Side-chain edits in a minibinder against an ArsR-type HTH protein

The surface this binder is modelled to cover is mostly helical, a stretch of hydrophobic side chains bordered by polar and charged ones, with a little strand and loop alongside. It belongs to an HTH arsR-type domain-containing protein from Eubacteriales, and the binder is a three-helix miniprotein of 72 residues. All structures and outcomes here are a model's predictions, plausible but not checked by experiment.

Target sequence: MNELENLKQLEDEFKECRPVLTAIGDETRQLIILSLSKGSYPGMRVGEISRRTNLSRPAVSHHLKILKEAKIVNVVKQGTMNFYHINNPKKSGLVLMKALFSHLEEFMVDCWKMNLDETEI

Starting binder: MSRKERGMIAIILFVKAFQKKSPEKMSKKEAKKLASGFRHLVKYFEGEEEEDDEEIDEVLEEFEELLEEIEN

A model of the two together, with the target as the first chain:
């Protein structure tokens, strides 16, 4: 595969990952994600997340909606209660980042001539 | 720390590093850390076993160091 095809593929993968990267790139959403990753199934309710993050309940709900739309979190309903948890990485929007990670590593190594002076020219 | 939590932390740290500094402007040392971290994250997603937890912990430490260096 030549350089132009690799760059094109990387651009396409980045475009596909952009919603996930945008969703994860916010510091407030990162706090919520980290709080949820410490929890057990079925997850946490908005009130618990609010207490752990020191965010208002409306702010938490807003950010959870964004994370849900990006398929980073799921919700499980038990009666009138909503429990939020981190989606399975293999079945989430994060799976799109797998291809990006693999190709980006190769691209960065070739581009910068990193501390791999011992490798190829 | 669970495998799920480690994976999410590593992805978050990668995104933070990528947002703060263009890959073309990274030093060789910074780029090596990021490239090594990418390799481990790919294996982490492809892994069928949990035996890579120590490697992902090393990635977390390296990404945290990278963010500190970028912010300076």
């Amino acid at each position: 595969m030549n350089e132009l095809e690799n760059l094109k593929q990387l651009e396409d993968e980045f475009k596909e990952c952009r919603p996930v990267l945008t969703a994860i790139g916010d510091e407030t959403r990162q706090l919520i994600i980290l709080s949820l990753s410490k929890g057990s199934y079925p997850g946490m309710r908005v009130g618990e997340i609010s207490r752990r993050t020191n965010l208002s309940r409306p702010a938490v709900s807003h950010h959870l909606k964004i994370l849900k739309e990006a398929k980073i979190v799921n919700v499980v309903k038990q009666g009138t209660m909503n429990f939020y948890h981190i989606n399975n990485p293999k079945k989430s929007g994060l799976v799109l980042m797998k291809a990006l990670f693999s190709h980006l590593e190769e691209f960065m190594v070739d581009c910068w001539k990193m501390n791999l002076d011992e490798t190829e020219i | 720390m669970s495998r799920k939590e480690r994976g999410m932390i590593a992805i978050i740290l990668f995104v933070k590093a990528f947002q703060k500094k263009s890959p073309e402007k990274m030093s060789k040392k910074e780029a090596k850390k990021l490239a090594s971290g990418f390799r481990h994250l790919v294996k982490y997603f492809e892994g069928e076993e949990e035996e890579d937890d120590e490697e992902i912990d090393e990635v977390l430490e390296e990404f945290e160091e990278l963010l500190e260096e970028i912010e300076n």

Each mutant is compared with the parent sequence, meaning the best design up to that point. Residues belong to the binder unless marked as the target's.

The first mutant combines F14Y and V15W in helix 1 with A31Y and L34V in helix 2. The old residues have no contacts to describe, since the model cannot place the starting binder reliably. The mutant ranks lower and is dropped. It has no reliable placement either, so contacts cannot explain the loss.

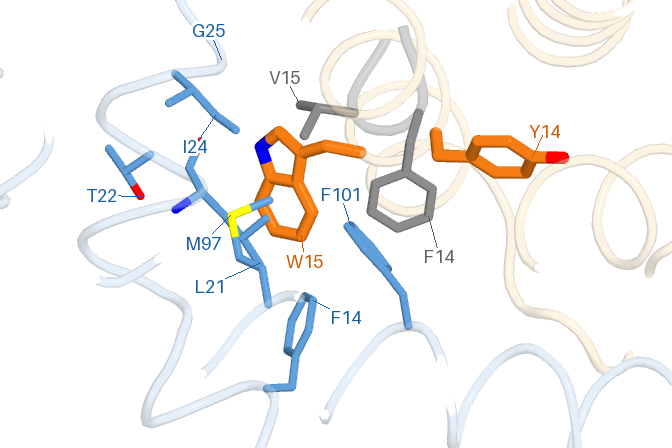
V15W and F14Y near target F14, L21, I24, M97 and F101, with old side chains in gray, new ones in orange and target residues in blue. Each close-up shows one of several predicted models, with close polar atoms joined by dashes; only those that persist from model to model count as bonds in the text.

K4Q replaces a lysine near the start of helix 1, again with no known partner. The result is a predicted gain, and Q4 enters the parent sequence. The binder now settles into a defined position, where Q4 hydrogen-bonds to the backbone of target S37 and rests against target S37 and I86. A neutral amide probably suits this partly hydrophobic spot better than a long, charged side chain.

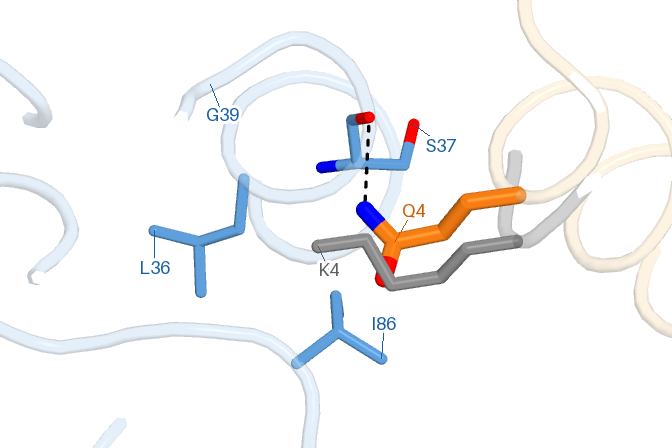
K4Q beside target L36, S37, G39 and I86.

V15M and Q19E come as a pair. V15 touches target I24, while Q19 lies against target G25 and hydrogen-bonds to its backbone. By the model, this mutant is less likely to bind, and its placement becomes uncertain. Glutamate cannot donate a hydrogen bond as glutamine can, and methionine may be too long, but either edit could be responsible.

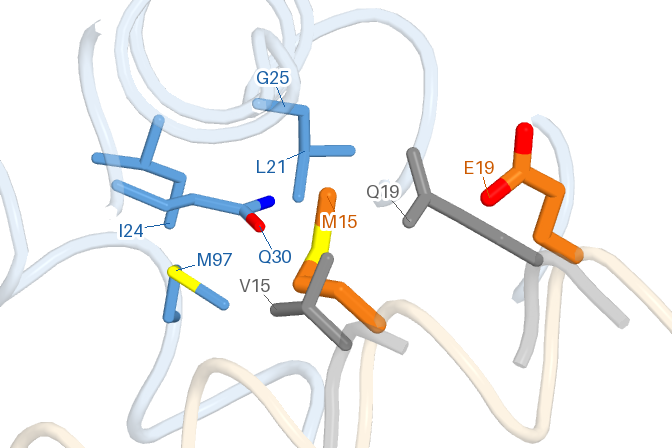
V15M and Q19E with target L21, I24, G25, Q30 and M97.

M8L changes a methionine lying across target I33, S37 and I86, and A35H changes an alanine next to target E105. The predicted loss is large. No dependable complex forms, perhaps because branched leucine cannot follow methionine's path, or because histidine needs more room than alanine leaves.

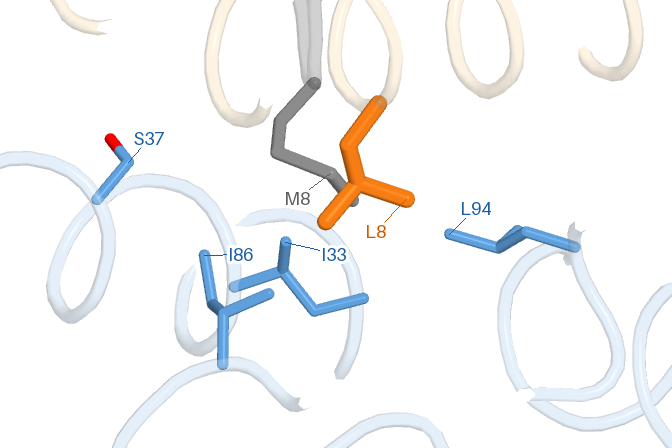
M8L among target I33, S37, I86 and L94.

Q19V alone replaces the glutamine bonded to the backbone of target G25. It ranks lower, and the model no longer settles on a binding mode. Both valine and the earlier glutamate lack a side-chain hydrogen-bond donor, which suggests that this bond helps hold helix 1 in place.

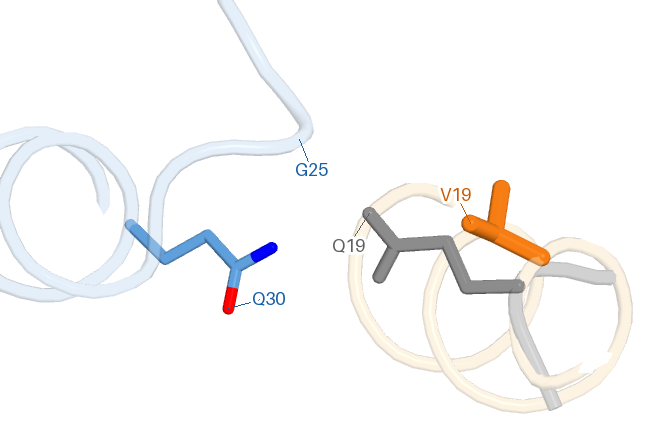
Q19V near target G25 and Q30.

I12Q and F38N put amides where I12 meets target Q30 and L34 and where F38 meets target L104. This mutant ranks far lower, with no clear position on the target. Burying polar groups in place of hydrophobic ones is a likely cost, though the share of each edit is unknown.

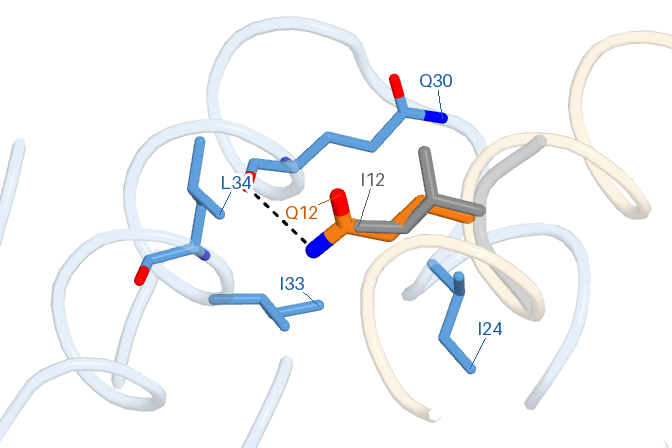
I12Q with target I24, Q30, I33 and L34.

The next mutant carries K16R, A31V, V42M and F45L. In the parent sequence, K16 hydrogen-bonds to target Q30, A31 touches target M108, V42 touches target F101, and F45 covers target L94, K98 and F101. The model finds the mutant more likely to bind, and all four edits are kept. R16 and V31 retain the old partners, while M42 lies against target L94 and K98, and L45 against target P89. Elsewhere, F18 reaches target F101, F38 reaches target K98, E46 trades target K98 for target K90, and P23 leaves target M108. Helix 2 may sit better with methionine taking over part of the old ring's surface, but no single edit can be credited.

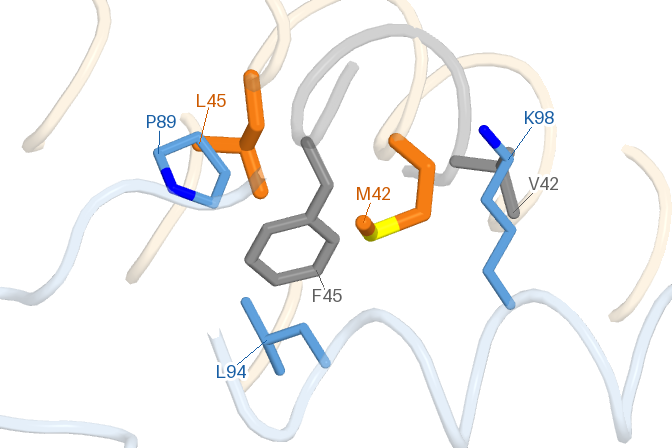
F45L and V42M near target P89, L94 and K98, with the old binder laid onto the new pose.

A35R puts a long, positive side chain in place of the alanine touching target E105. It brings a large predicted loss. A salt bridge might look attractive here, yet the model cannot seat the binder with any certainty. Taken with the A35H mutant, this suggests that the helices approach too closely for a large residue.

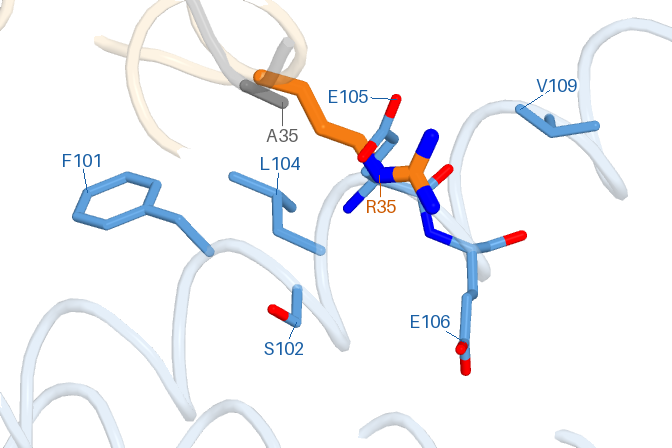
A35R laid onto the earlier design's pose, near target F101, S102, L104 and E105.

F14T and F38Y alter two rings, F14 against target M97 and F101, and F38 against target M97, K98 and F101. The pair ranks lower. Both new residues keep target F101 but lose target M97, while Y38 hydrogen-bonds to the backbone of target K98 and E5 picks up target S37. The new bond apparently does not repay the lost packing or the burial of a hydroxyl.

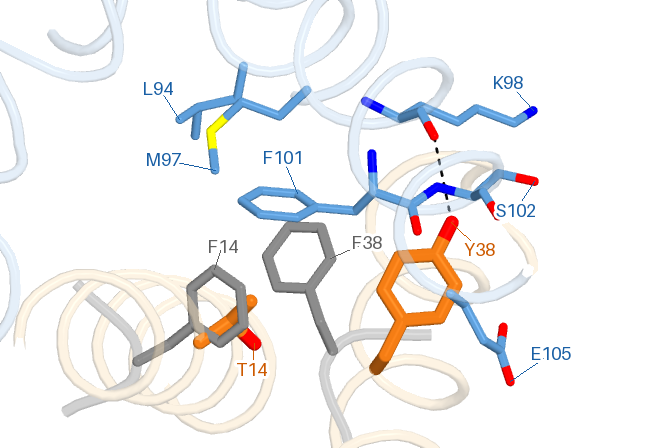
F38Y and F14T around target L94, M97, K98 and F101.

I11V trims one carbon from a helix 1 residue touching target I24 and L94. This is a predicted gain and is carried forward. V11 keeps both partners, and new contacts appear between V15 and target L21 and between A35 and target F101. The smaller side chain may let its neighbours settle closer in this particular sequence.

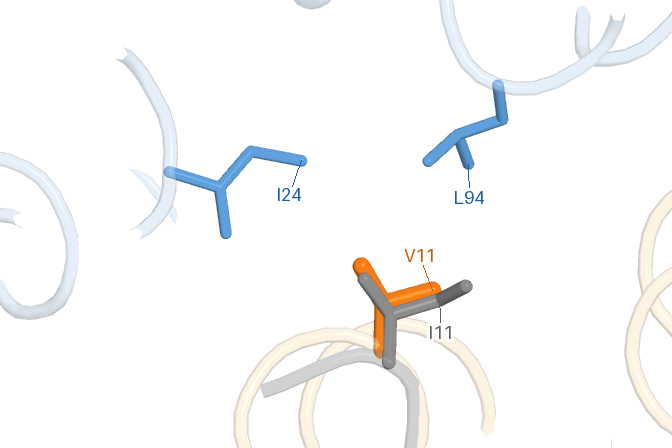
I11V with target I24 and L94.

V11L and F14W enlarge the valine on target I24 and L94 and the ring on target M97 and F101. The ranking is essentially unchanged, so the parent sequence stays. W14 holds the same partners, L11 loses target I24, and V15 loses target L21. The extra bulk seems tolerated, unless the two edits offset each other.

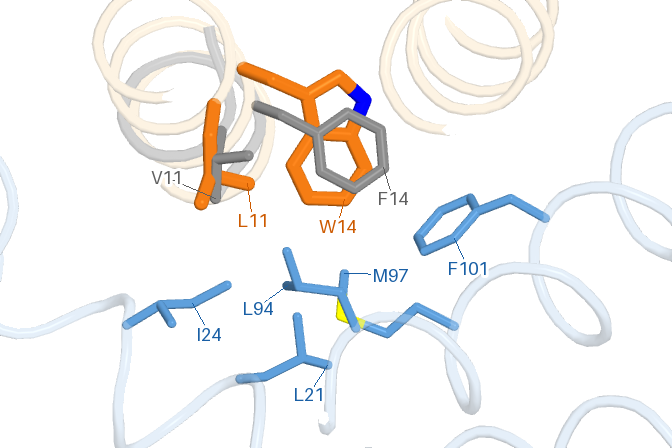
F14W and V11L near target L21, I24, L94, M97 and F101.

I12V shortens the residue against target Q30 and L34, while F38Y adds a hydroxyl to the ring against target M97 and K98. By the model, binding becomes much less likely. V12 keeps its partners, Y38 adds target F101 and a hydrogen bond to the backbone of target L94, and V15 loses target L21. These contacts do not explain so large a drop, although tyrosine at 38 is shared with an earlier losing mutant.

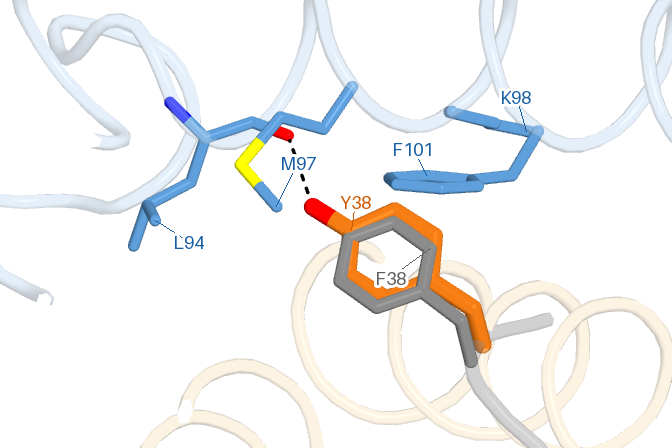
F38Y beside target L94, M97, K98 and F101.

F14D swaps the ring on target M97 and F101 for a short acid. The mutant ranks far lower. D14 touches only target F101, and the binder shifts, parting K28 from target M108, V31 from target L104 and A35 from target F101. The likely problem is a charge stripped of water beside a hydrophobic surface.

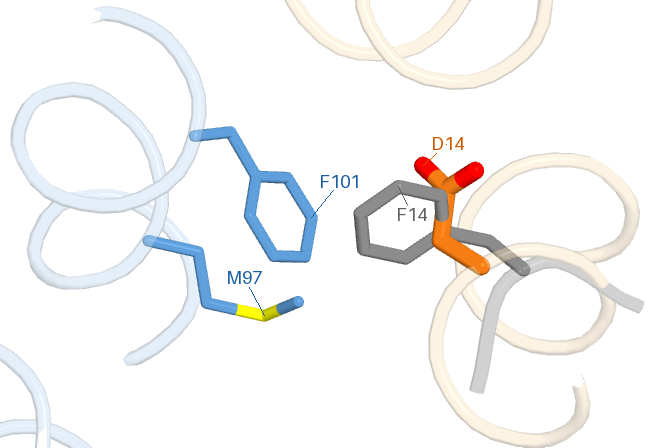
F14D with target M97 and F101.

F14V replaces the same ring, on target M97 and F101, with a small hydrophobic residue. It ranks about level and is not adopted. V14 keeps only target F101 and K28 loses target M108, but V15 gains target M97, P23 gains target L104 and F38 gains target F101. Neighbours appear to compensate, which points to charge more than size as the trouble with aspartate.

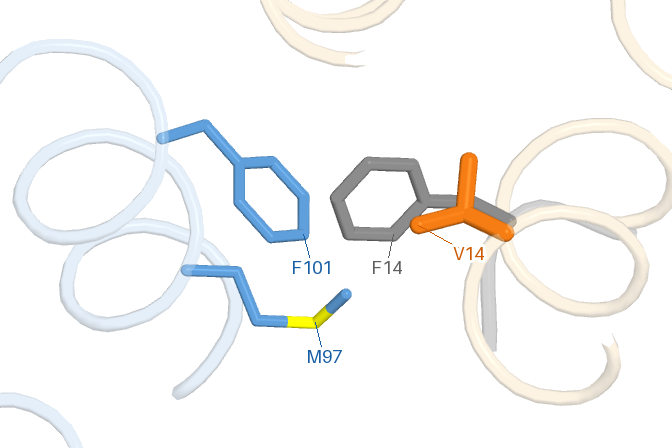
F14V with target M97 and F101.

F18M changes a helix 1 ring touching target F101, and E48D shortens a loop residue with no lasting target contact. Together they rank higher and join the parent sequence. M18 spans target F14 and F101, the binder's L34 now meets target F101, and D48 still has no regular partner. Flexible methionine may fit better between the target's two rings, though a contribution from D48 cannot be excluded.

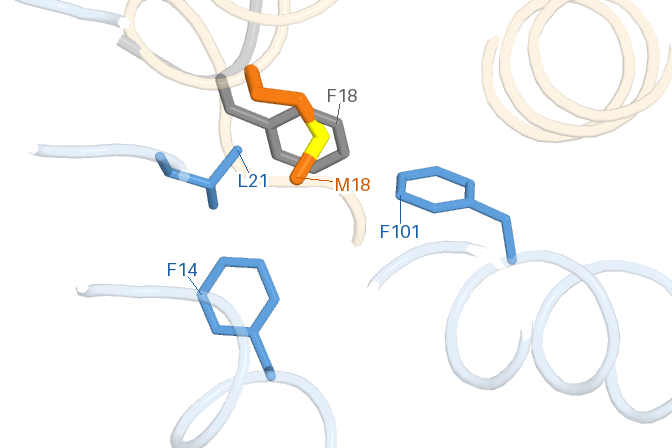
F18M among target F14, L21 and F101.

A10G in helix 1 and I70L in helix 3 change residues that make no consistent contact with the target. The outcome is a predicted gain, and both are kept. Neither new residue engages the target, so the contacts offer no explanation. Glycine usually destabilizes helices, which makes this a poor basis for a general rule.

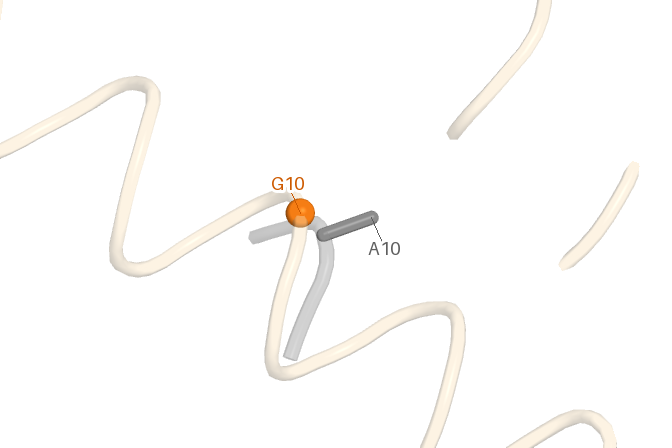
A10G, with no target residue close enough to be drawn.

V11I restores the original isoleucine where valine now touches only target L94. The model sees no real difference, and V11 stays. I11 makes the same contact, so valine's earlier advantage probably depends on the surrounding sequence.

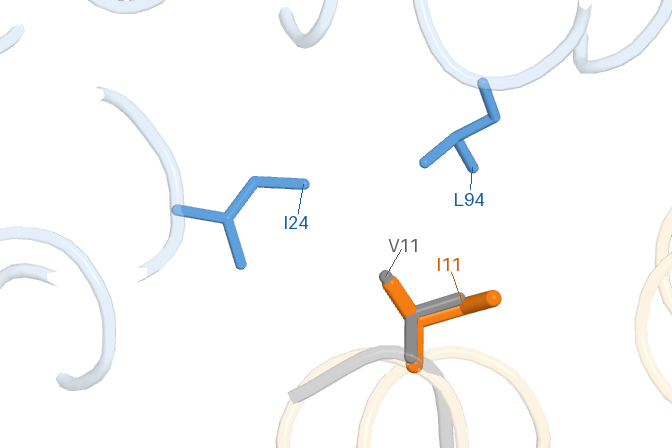
V11I near target I24 and L94.

F14A cuts the side chain on target M97 and F101 back to a methyl group. The mutant is about as likely to bind, by the model, and the parent sequence keeps F14. A14 makes no persistent contact, while F38 picks up target F101. As with valine, the ring looks dispensable when a neighbour can cover part of its surface.

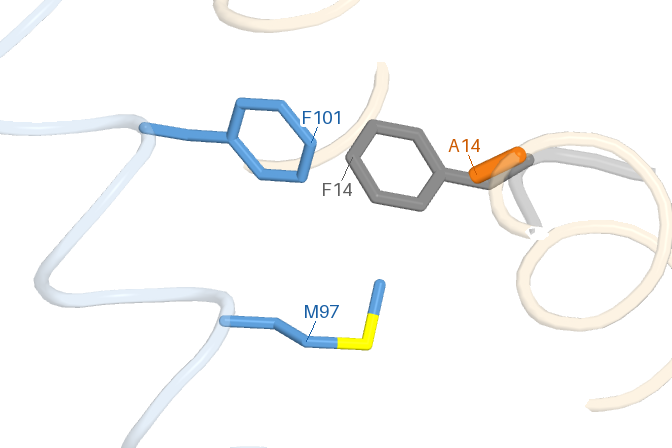
F14A beside target M97 and F101.

Q4M, M8I, L34Y and F38Y are made together. Q4 hydrogen-bonds to the backbone of target S37, Q4 and M8 both rest on target S37 and I86, and M8 also reaches target I33. The binder's L34 touches target F101, and F38 touches target M97 and K98. A large predicted loss follows, and the binder's position is no longer well defined. Losing the Q4 hydrogen bond, branching at 8 and adding two tyrosines are all plausible causes that cannot be separated here.

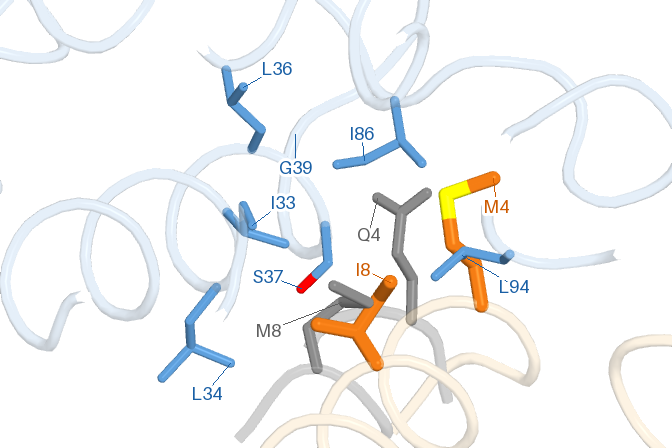
M8I and Q4M near target I33, L36, S37 and I86.

The best design overall is the parent sequence reached with A10G and I70L. It ranks far higher than the start, has a confidently predicted interface, and carries K4Q, A10G, I11V, K16R, F18M, A31V, V42M, F45L, E48D and I70L.

Final binder: MSRQERGMIGVILFVRAMQKKSPEKMSKKEVKKLASGFRHLMKYLEGDEEEDDEEIDEVLEEFEELLEELEN

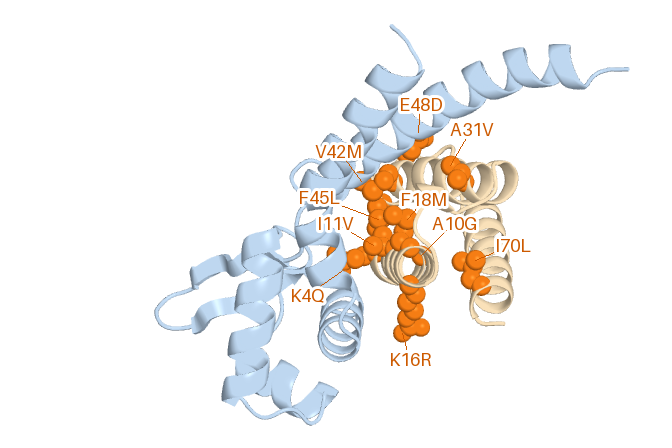
The whole final complex, with the target in pale blue, the binder in pale orange and side chains that differ from the start as orange spheres.

Against this target, the predictions favor a hydrophobic face on helix 1 with a hydrogen-bonding amide near each end: Q4 for the backbone of target S37, and Q19 for that of target G25. Single edits support both. Between them, M8 and I12 cover target I33, L34 and I86, V11 meets target L94, V15 meets target L21, I24 and M97, and flexible M18 lies among target F14, L21 and F101. R16 adds a hydrogen bond to target Q30.

On helix 2, the predictions favor a small residue at 35, close against target F101 and E105, while R39 supplies the salt bridge to target E105. They also favor phenylalanine at 38 against target M97 and K98, and aliphatic side chains or methionine at 31, 42 and 45, although that evidence comes only from combined edits.

There is some freedom among aliphatic residues at 11 and nonpolar residues of very different sizes at 14. The changes to avoid, by the model, are an acid at 14, bulk at 35 and loss of the amide at 19. Replacing M8, I12, V15 or F38 also deserves caution, since every mutant that does so ranks lower, even when a tyrosine at 38 adds a hydrogen bond.